Scientist: The target is the flagellar transcriptional regulator FlhD from Nitrosomonas eutropha: MGTNQILDEIREVNLSYLLLAQQMLREDRVAAMYRLGIDEDIADILIKLTNSQLLKMAGSNMLLCRFRFDDSLIAEILTSHKQDRALTQSHAAILMAGQPAEKIS

The starting antibody Fv, numbered sequentially along each chain, is: VH: QVQLVQSGAEVKKPGSSVKVSCKASGGSKRRSIINWVRQAPGQGLEWMGGILPTFGRTNYAQKFQGRVTITADKSTSTAYMELSSLRSEDTAVYYCARHYLWLGSKDSNSAVWGQGTTVTVSS VL: QSVLTQPPSASGTPGQRVTISCSGSSSKLENYLMNWYQQLPGTAPKLLIYDDDKRPSGVPDRFSGSKSGTSASLAISGLQSEDEADYYCAAYDIQEAESVFGGGIKLTVL

Where do they meet?

Colleague: On a mostly helical surface. The heavy chain covers the target from Asp8 to Gln23, including Leu15, Leu19 and Leu20, while the light chain gathers around target Asn51. All structures and binding effects here are computed from models, not measured.

Scientist: Could heavy-chain L101I with light-chain I94F/Q95Y boost binding?

Colleague: No, predicted binding falls sharply. Heavy-chain Leu101 originally rests on target Leu15, light-chain Ile94 on target Asn51 and Leu55, and light-chain Gln95 hydrogen-bonds to target Gln22. Two new aromatic rings may crowd that region, but the candidate has no reliable pose to confirm it.

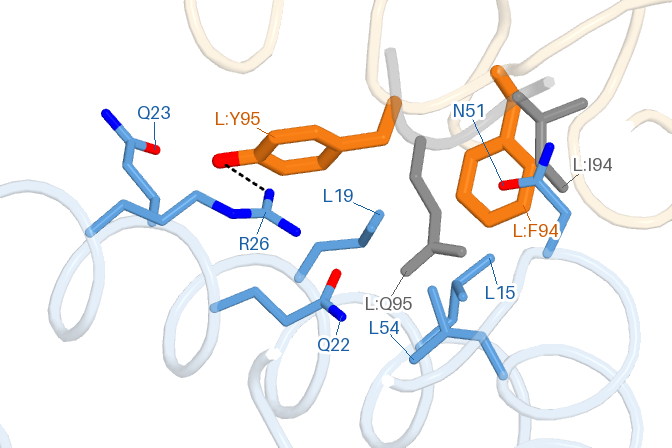
Light-chain I94F/Q95Y, with old side chains in gray, new ones in orange, and target residues including Gln22 and Asn51 in blue. Here and below, any dashes link polar atoms that lie close in one sampled model; the text goes by what most predictions agree on, which may be fewer bonds.

Scientist: Suppose I claim heavy-chain R31V/G104S with light-chain E96L makes a better binder. Do you agree?

Colleague: I disagree; the prediction is probably worse. Heavy-chain Val31 trades a hydrogen bond to target Ser16 for packing against Leu15 and Leu19. However, light-chain Glu96's salt bridge to target Arg26 disappears, as does heavy-chain Trp102's hydrogen bond to target Glu12. Those losses may outweigh the packing.

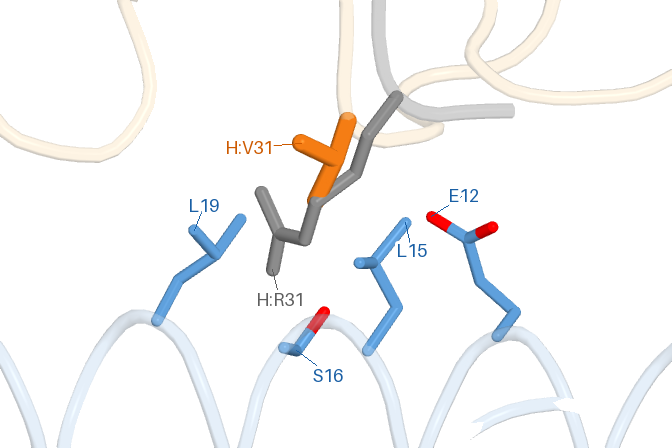
Heavy-chain R31V beside target Glu12, Leu15, Ser16 and Leu19.

Scientist: Tell me if heavy-chain S105T with light-chain N31T/Q95L compromises binding.

Colleague: Yes, severely in the prediction, and no dependable pose emerges. Light-chain Asn31 and Gln95 both start with backbone hydrogen bonds to target Asn51, and leucine cannot reproduce glutamine's side-chain bonds. Disturbing that network is a possible cause.

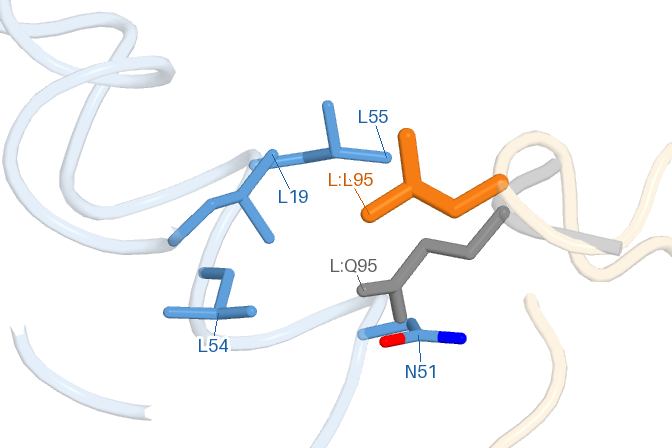
Light-chain Q95L near target Asn51 and Leu54, with the old binder laid onto the new pose.

Scientist: Would heavy-chain R31V/F55L/W102I tighten or loosen the grip?

Colleague: Tighten it, by prediction, making this the best design so far. Heavy-chain Ile102 gives up tryptophan's contacts with target Asp8 and Glu12, keeps Arg11, and reaches Leu15 and Ala58. Heavy-chain Val31 also meets target Leu15, while heavy-chain Leu55 preserves phenylalanine's contacts. Burying target Leu15 under compact hydrophobic side chains plausibly helps.

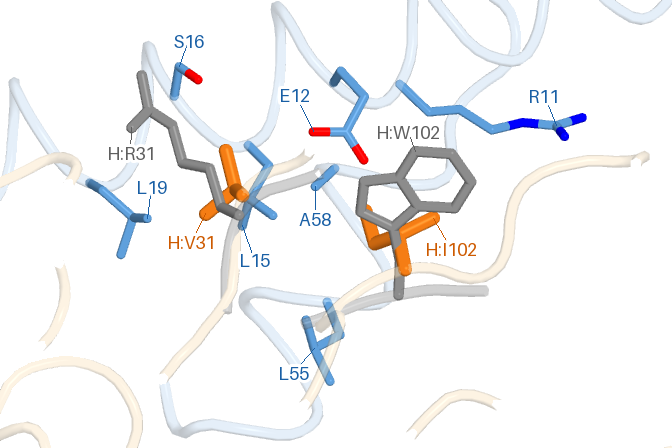
Heavy-chain R31V/W102I around target Arg11, Glu12, Leu15 and Ala58.

Scientist: On that design, would heavy-chain R57K/G104S with light-chain N31D be a gain or a loss?

Colleague: A predicted gain, and all three carry forward. Heavy-chain Ser104 hydrogen-bonds to target Asp8, which glycine only grazes. Heavy-chain Lys57 loses arginine's bond to target Gln23, but also its close approach to the like-charged Arg26. Light-chain Asp31 stays against target Thr50 and Asn51, though a bond to the latter's backbone goes. The new bond and reduced repulsion may both contribute.

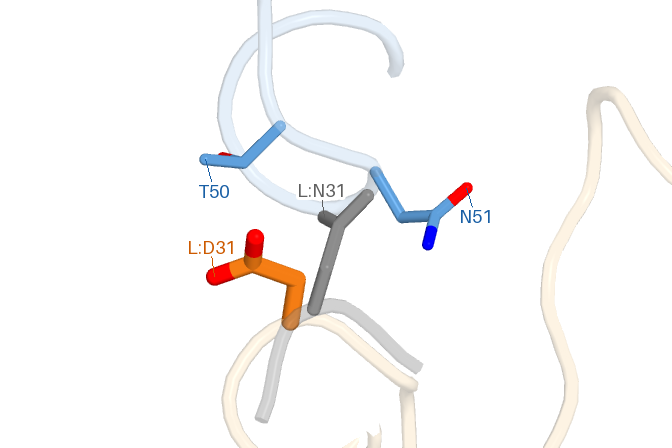
Light-chain N31D beside target Thr50 and Asn51.

Scientist: Could heavy-chain I102V with light-chain Y92S/E98L strengthen binding?

Colleague: No, it is expected to stay level, so these are not kept. Heavy-chain Val102 still covers target Arg11 and Leu15 and adds Glu12, suggesting that a smaller branched side chain suffices. Both light-chain positions have little or no target contact before or after.

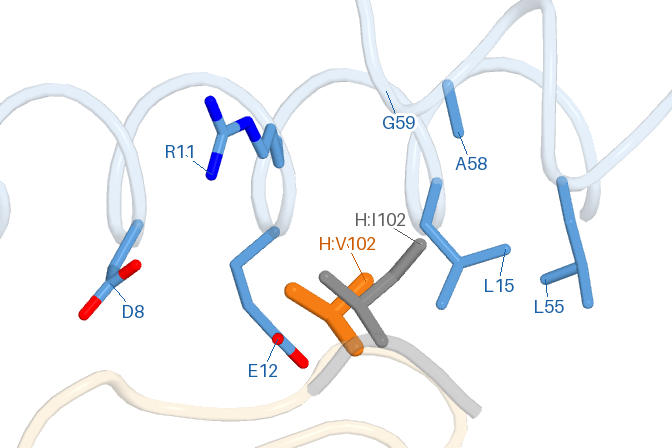
Heavy-chain I102V among target Arg11, Glu12 and Leu15.

Scientist: My claim is that heavy-chain S32V/L103F with light-chain Q95P beats the best design so far. Agree or disagree?

Colleague: Disagree; modelled binding is far worse, with no trustworthy placement. Beforehand, the two heavy-chain residues hardly engage the target, and light-chain Gln95 leans on target Arg26. These sparse contacts don't explain the drop.

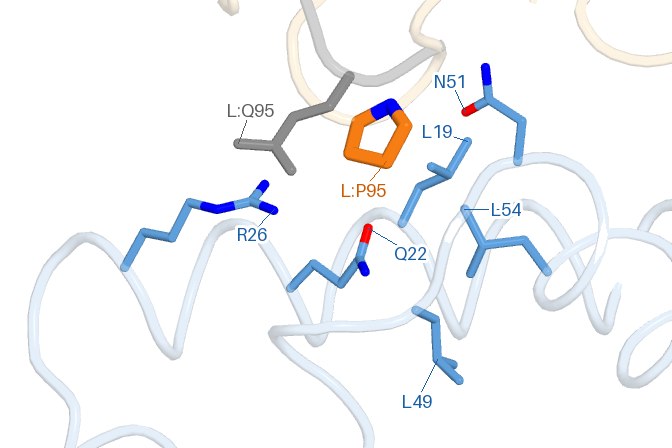
Light-chain Q95P near target Gln22, Arg26 and Asn51.

Scientist: Does heavy-chain I102F/D107N with light-chain Q95E compromise binding?

Colleague: Yes, the computed loss is large and the pose uncertain. Phenylalanine may fit poorly where heavy-chain Ile102 meets target Arg11 and Leu15, although the larger tryptophan docks there in the starting design. The two charge changes could also matter.

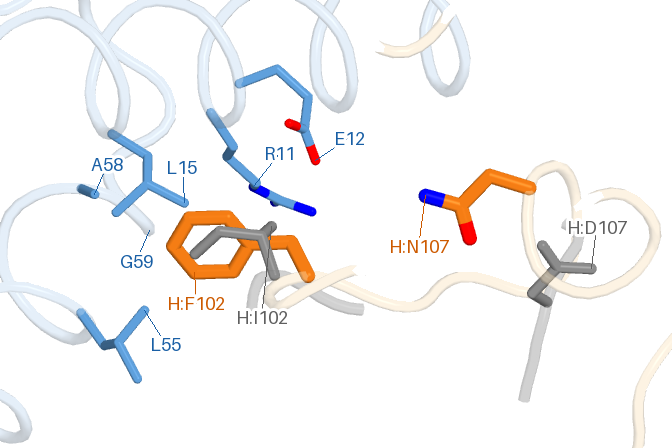
Heavy-chain I102F/D107N with target Arg11, Leu15 and Ala58.

Scientist: Would heavy-chain S105T/K106S with light-chain I94N tighten or loosen the hold?

Colleague: Loosen it greatly, the prediction says. Light-chain Asn94 retains the backbone bond to target Asn51 but loses isoleucine's packing on Asn51 and Leu55. Heavy-chain Thr105 preserves the bonds to target Asp8, and heavy-chain Lys106 has little contact to lose. Lost hydrophobic packing is a plausible cause, though heavy-chain Arg30's salt bridge to target Glu12 also goes.

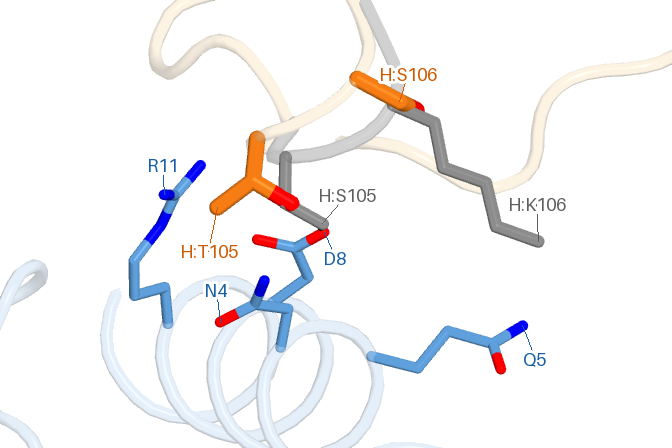
Heavy-chain S105T/K106S beside target Asn4, Gln5 and Asp8.

Scientist: Is heavy-chain I34V/I102V with light-chain Q95P a gain or a loss?

Colleague: Neither, as modelled, so the best design so far stands. Heavy-chain Val102 maintains packing on target Arg11 and Leu15, and heavy-chain position 34 stays out of contact. Light-chain Pro95 only brushes the target. Its tolerance here suggests that proline alone doesn't explain the earlier loss alongside heavy-chain S32V/L103F.

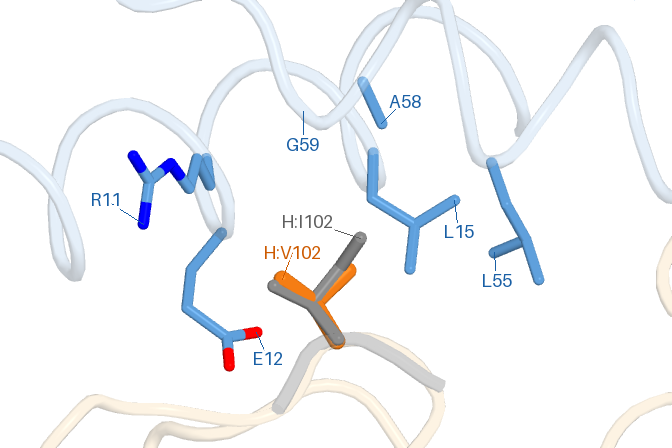
Heavy-chain I102V near target Arg11 and Leu15.

Scientist: Could heavy-chain K29S with light-chain Y92G/D93S improve binding?

Colleague: No, it is predicted to reduce it. Light-chain Ser93 keeps aspartate's hydrogen bond to target Asn51, and the other two positions remain peripheral. Heavy-chain Arg30 again loses its salt bridge to target Glu12, which may contribute despite contacts gained elsewhere.

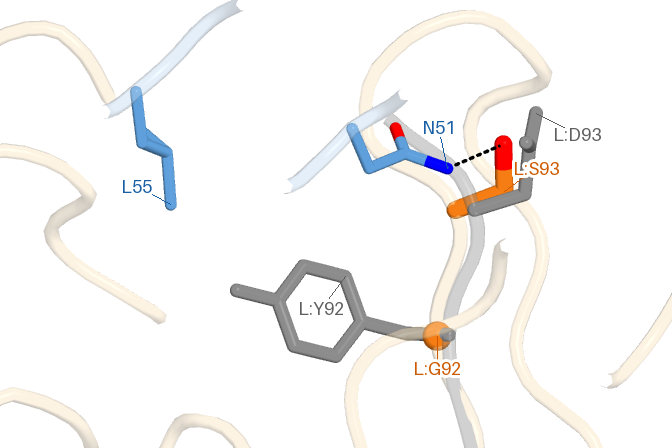
Light-chain Y92G/D93S beside target Asn51 and Leu55.

Scientist: Say I claim heavy-chain L55T/L101M/K106H binds better. Would you agree?

Colleague: No, it is predicted to bind far worse. Yet heavy-chain Thr55 still meets target Leu19 and Gln23, and heavy-chain Met101 still covers target Leu15. Threonine may suit that leucine-rich surface less well, and heavy-chain Arg30's salt bridge is lost, but the contacts don't fully explain so large a decline.

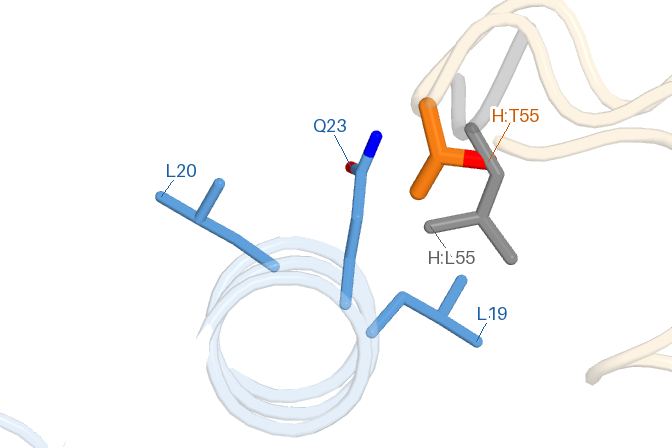
Heavy-chain L55T with target Leu19, Leu20 and Gln23.

Scientist: Tell me whether heavy-chain S105L with light-chain D51T/I94N compromises binding.

Colleague: It does, by a wide predicted margin, leaving no credible pose. Leucine lacks the hydroxyl that heavy-chain Ser105 offers target Asp8, and light-chain Ile94 again gives way to a polar residue. Either could be costly.

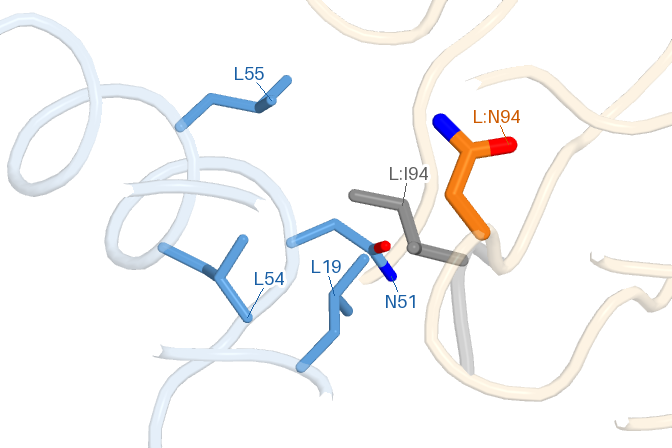
Light-chain I94N near target Leu19, Asn51 and Leu55.

Scientist: Would heavy-chain S104H with light-chain Y92T/Q95G tighten or loosen the grip?

Colleague: Tighten it slightly in the model, so all three are kept. Heavy-chain His104 exchanges serine's bond to target Asp8 for one to Glu12 and lies against both. Light-chain Gly95 gives up packing on target Arg26, and light-chain Thr92 remains marginal. Histidine's longer reach over the acidic patch may supply the edge.

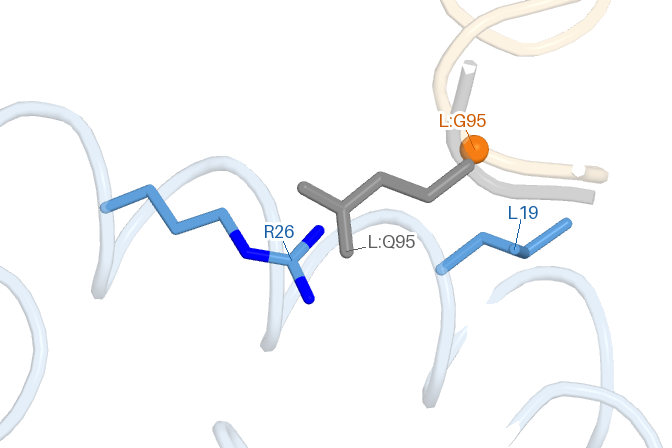
Light-chain Q95G near target Leu19 and Arg26.

Scientist: Would heavy-chain L101M with light-chain D31E/D51Y be a gain or a loss?

Colleague: Neither; predicted binding is about equal, and they are set aside. Heavy-chain Met101 and light-chain Glu31 reproduce their predecessors' contacts. Light-chain Tyr51 gains packing on target Leu55, while heavy-chain Ser105 slips off target Asn4, perhaps offsetting it.

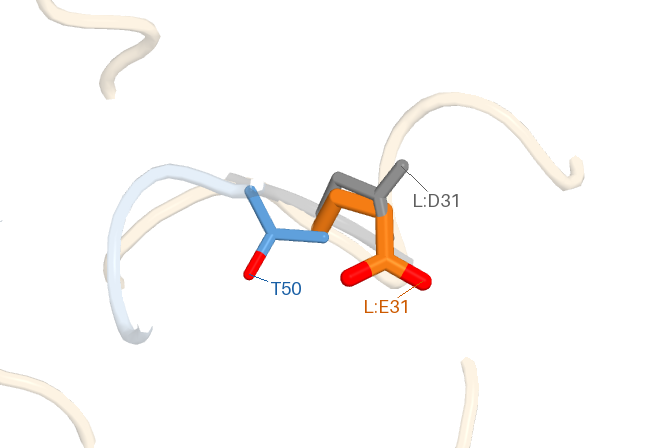
Light-chain D31E beside target Thr50.

Scientist: Which design comes out best overall?

Colleague: The one carrying heavy-chain R31V/F55L/R57K/W102I/G104H and light-chain N31D/Y92T/Q95G relative to the start. Its predicted binding is far better than the starting design's, with moderate confidence in the interface. Its sequence is: VH: QVQLVQSGAEVKKPGSSVKVSCKASGGSKRVSIINWVRQAPGQGLEWMGGILPTLGKTNYAQKFQGRVTITADKSTSTAYMELSSLRSEDTAVYYCARHYLILHSKDSNSAVWGQGTTVTVSS VL: QSVLTQPPSASGTPGQRVTISCSGSSSKLEDYLMNWYQQLPGTAPKLLIYDDDKRPSGVPDRFSGSKSGTSASLAISGLQSEDEADYYCAATDIGEAESVFGGGIKLTVL

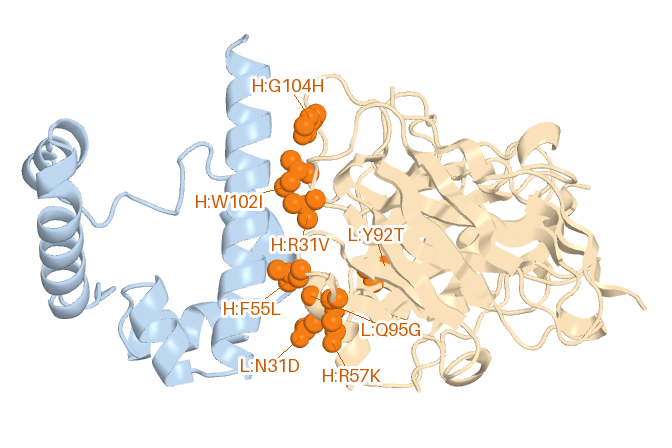
The whole final complex, with the target pale blue, the binder pale orange, and side chains that differ from the start as orange spheres.

Scientist: So what does this target want from a binder?

Colleague: The predictions favor aliphatic side chains over its leucines: heavy-chain Val31, Leu101 and Ile102 around target Leu15, heavy-chain Leu55 on target Leu19 and Leu20, and light-chain Leu33 and Ile94 on target Leu55. Heavy-chain Met101 and Val102 appear tolerated.

Around that core they favor polar partners. Heavy-chain Arg30, His104 and Ser105 supply a positive charge and hydrogen-bond donors for target Glu12 and Asp8. Target Asn51 bonds with light-chain Asp93 and the backbones of light-chain Asp31 and Ile94.

Because the mutations come in groups, the cautions are inferences. The predictions lean against asparagine or phenylalanine at light-chain 94, and against tyrosine, leucine or glutamate at light-chain 95, where glycine is accommodated. In the heavy chain, they favor avoiding Thr55, Phe102 and Leu105, and preserving Arg30's salt bridge to target Glu12.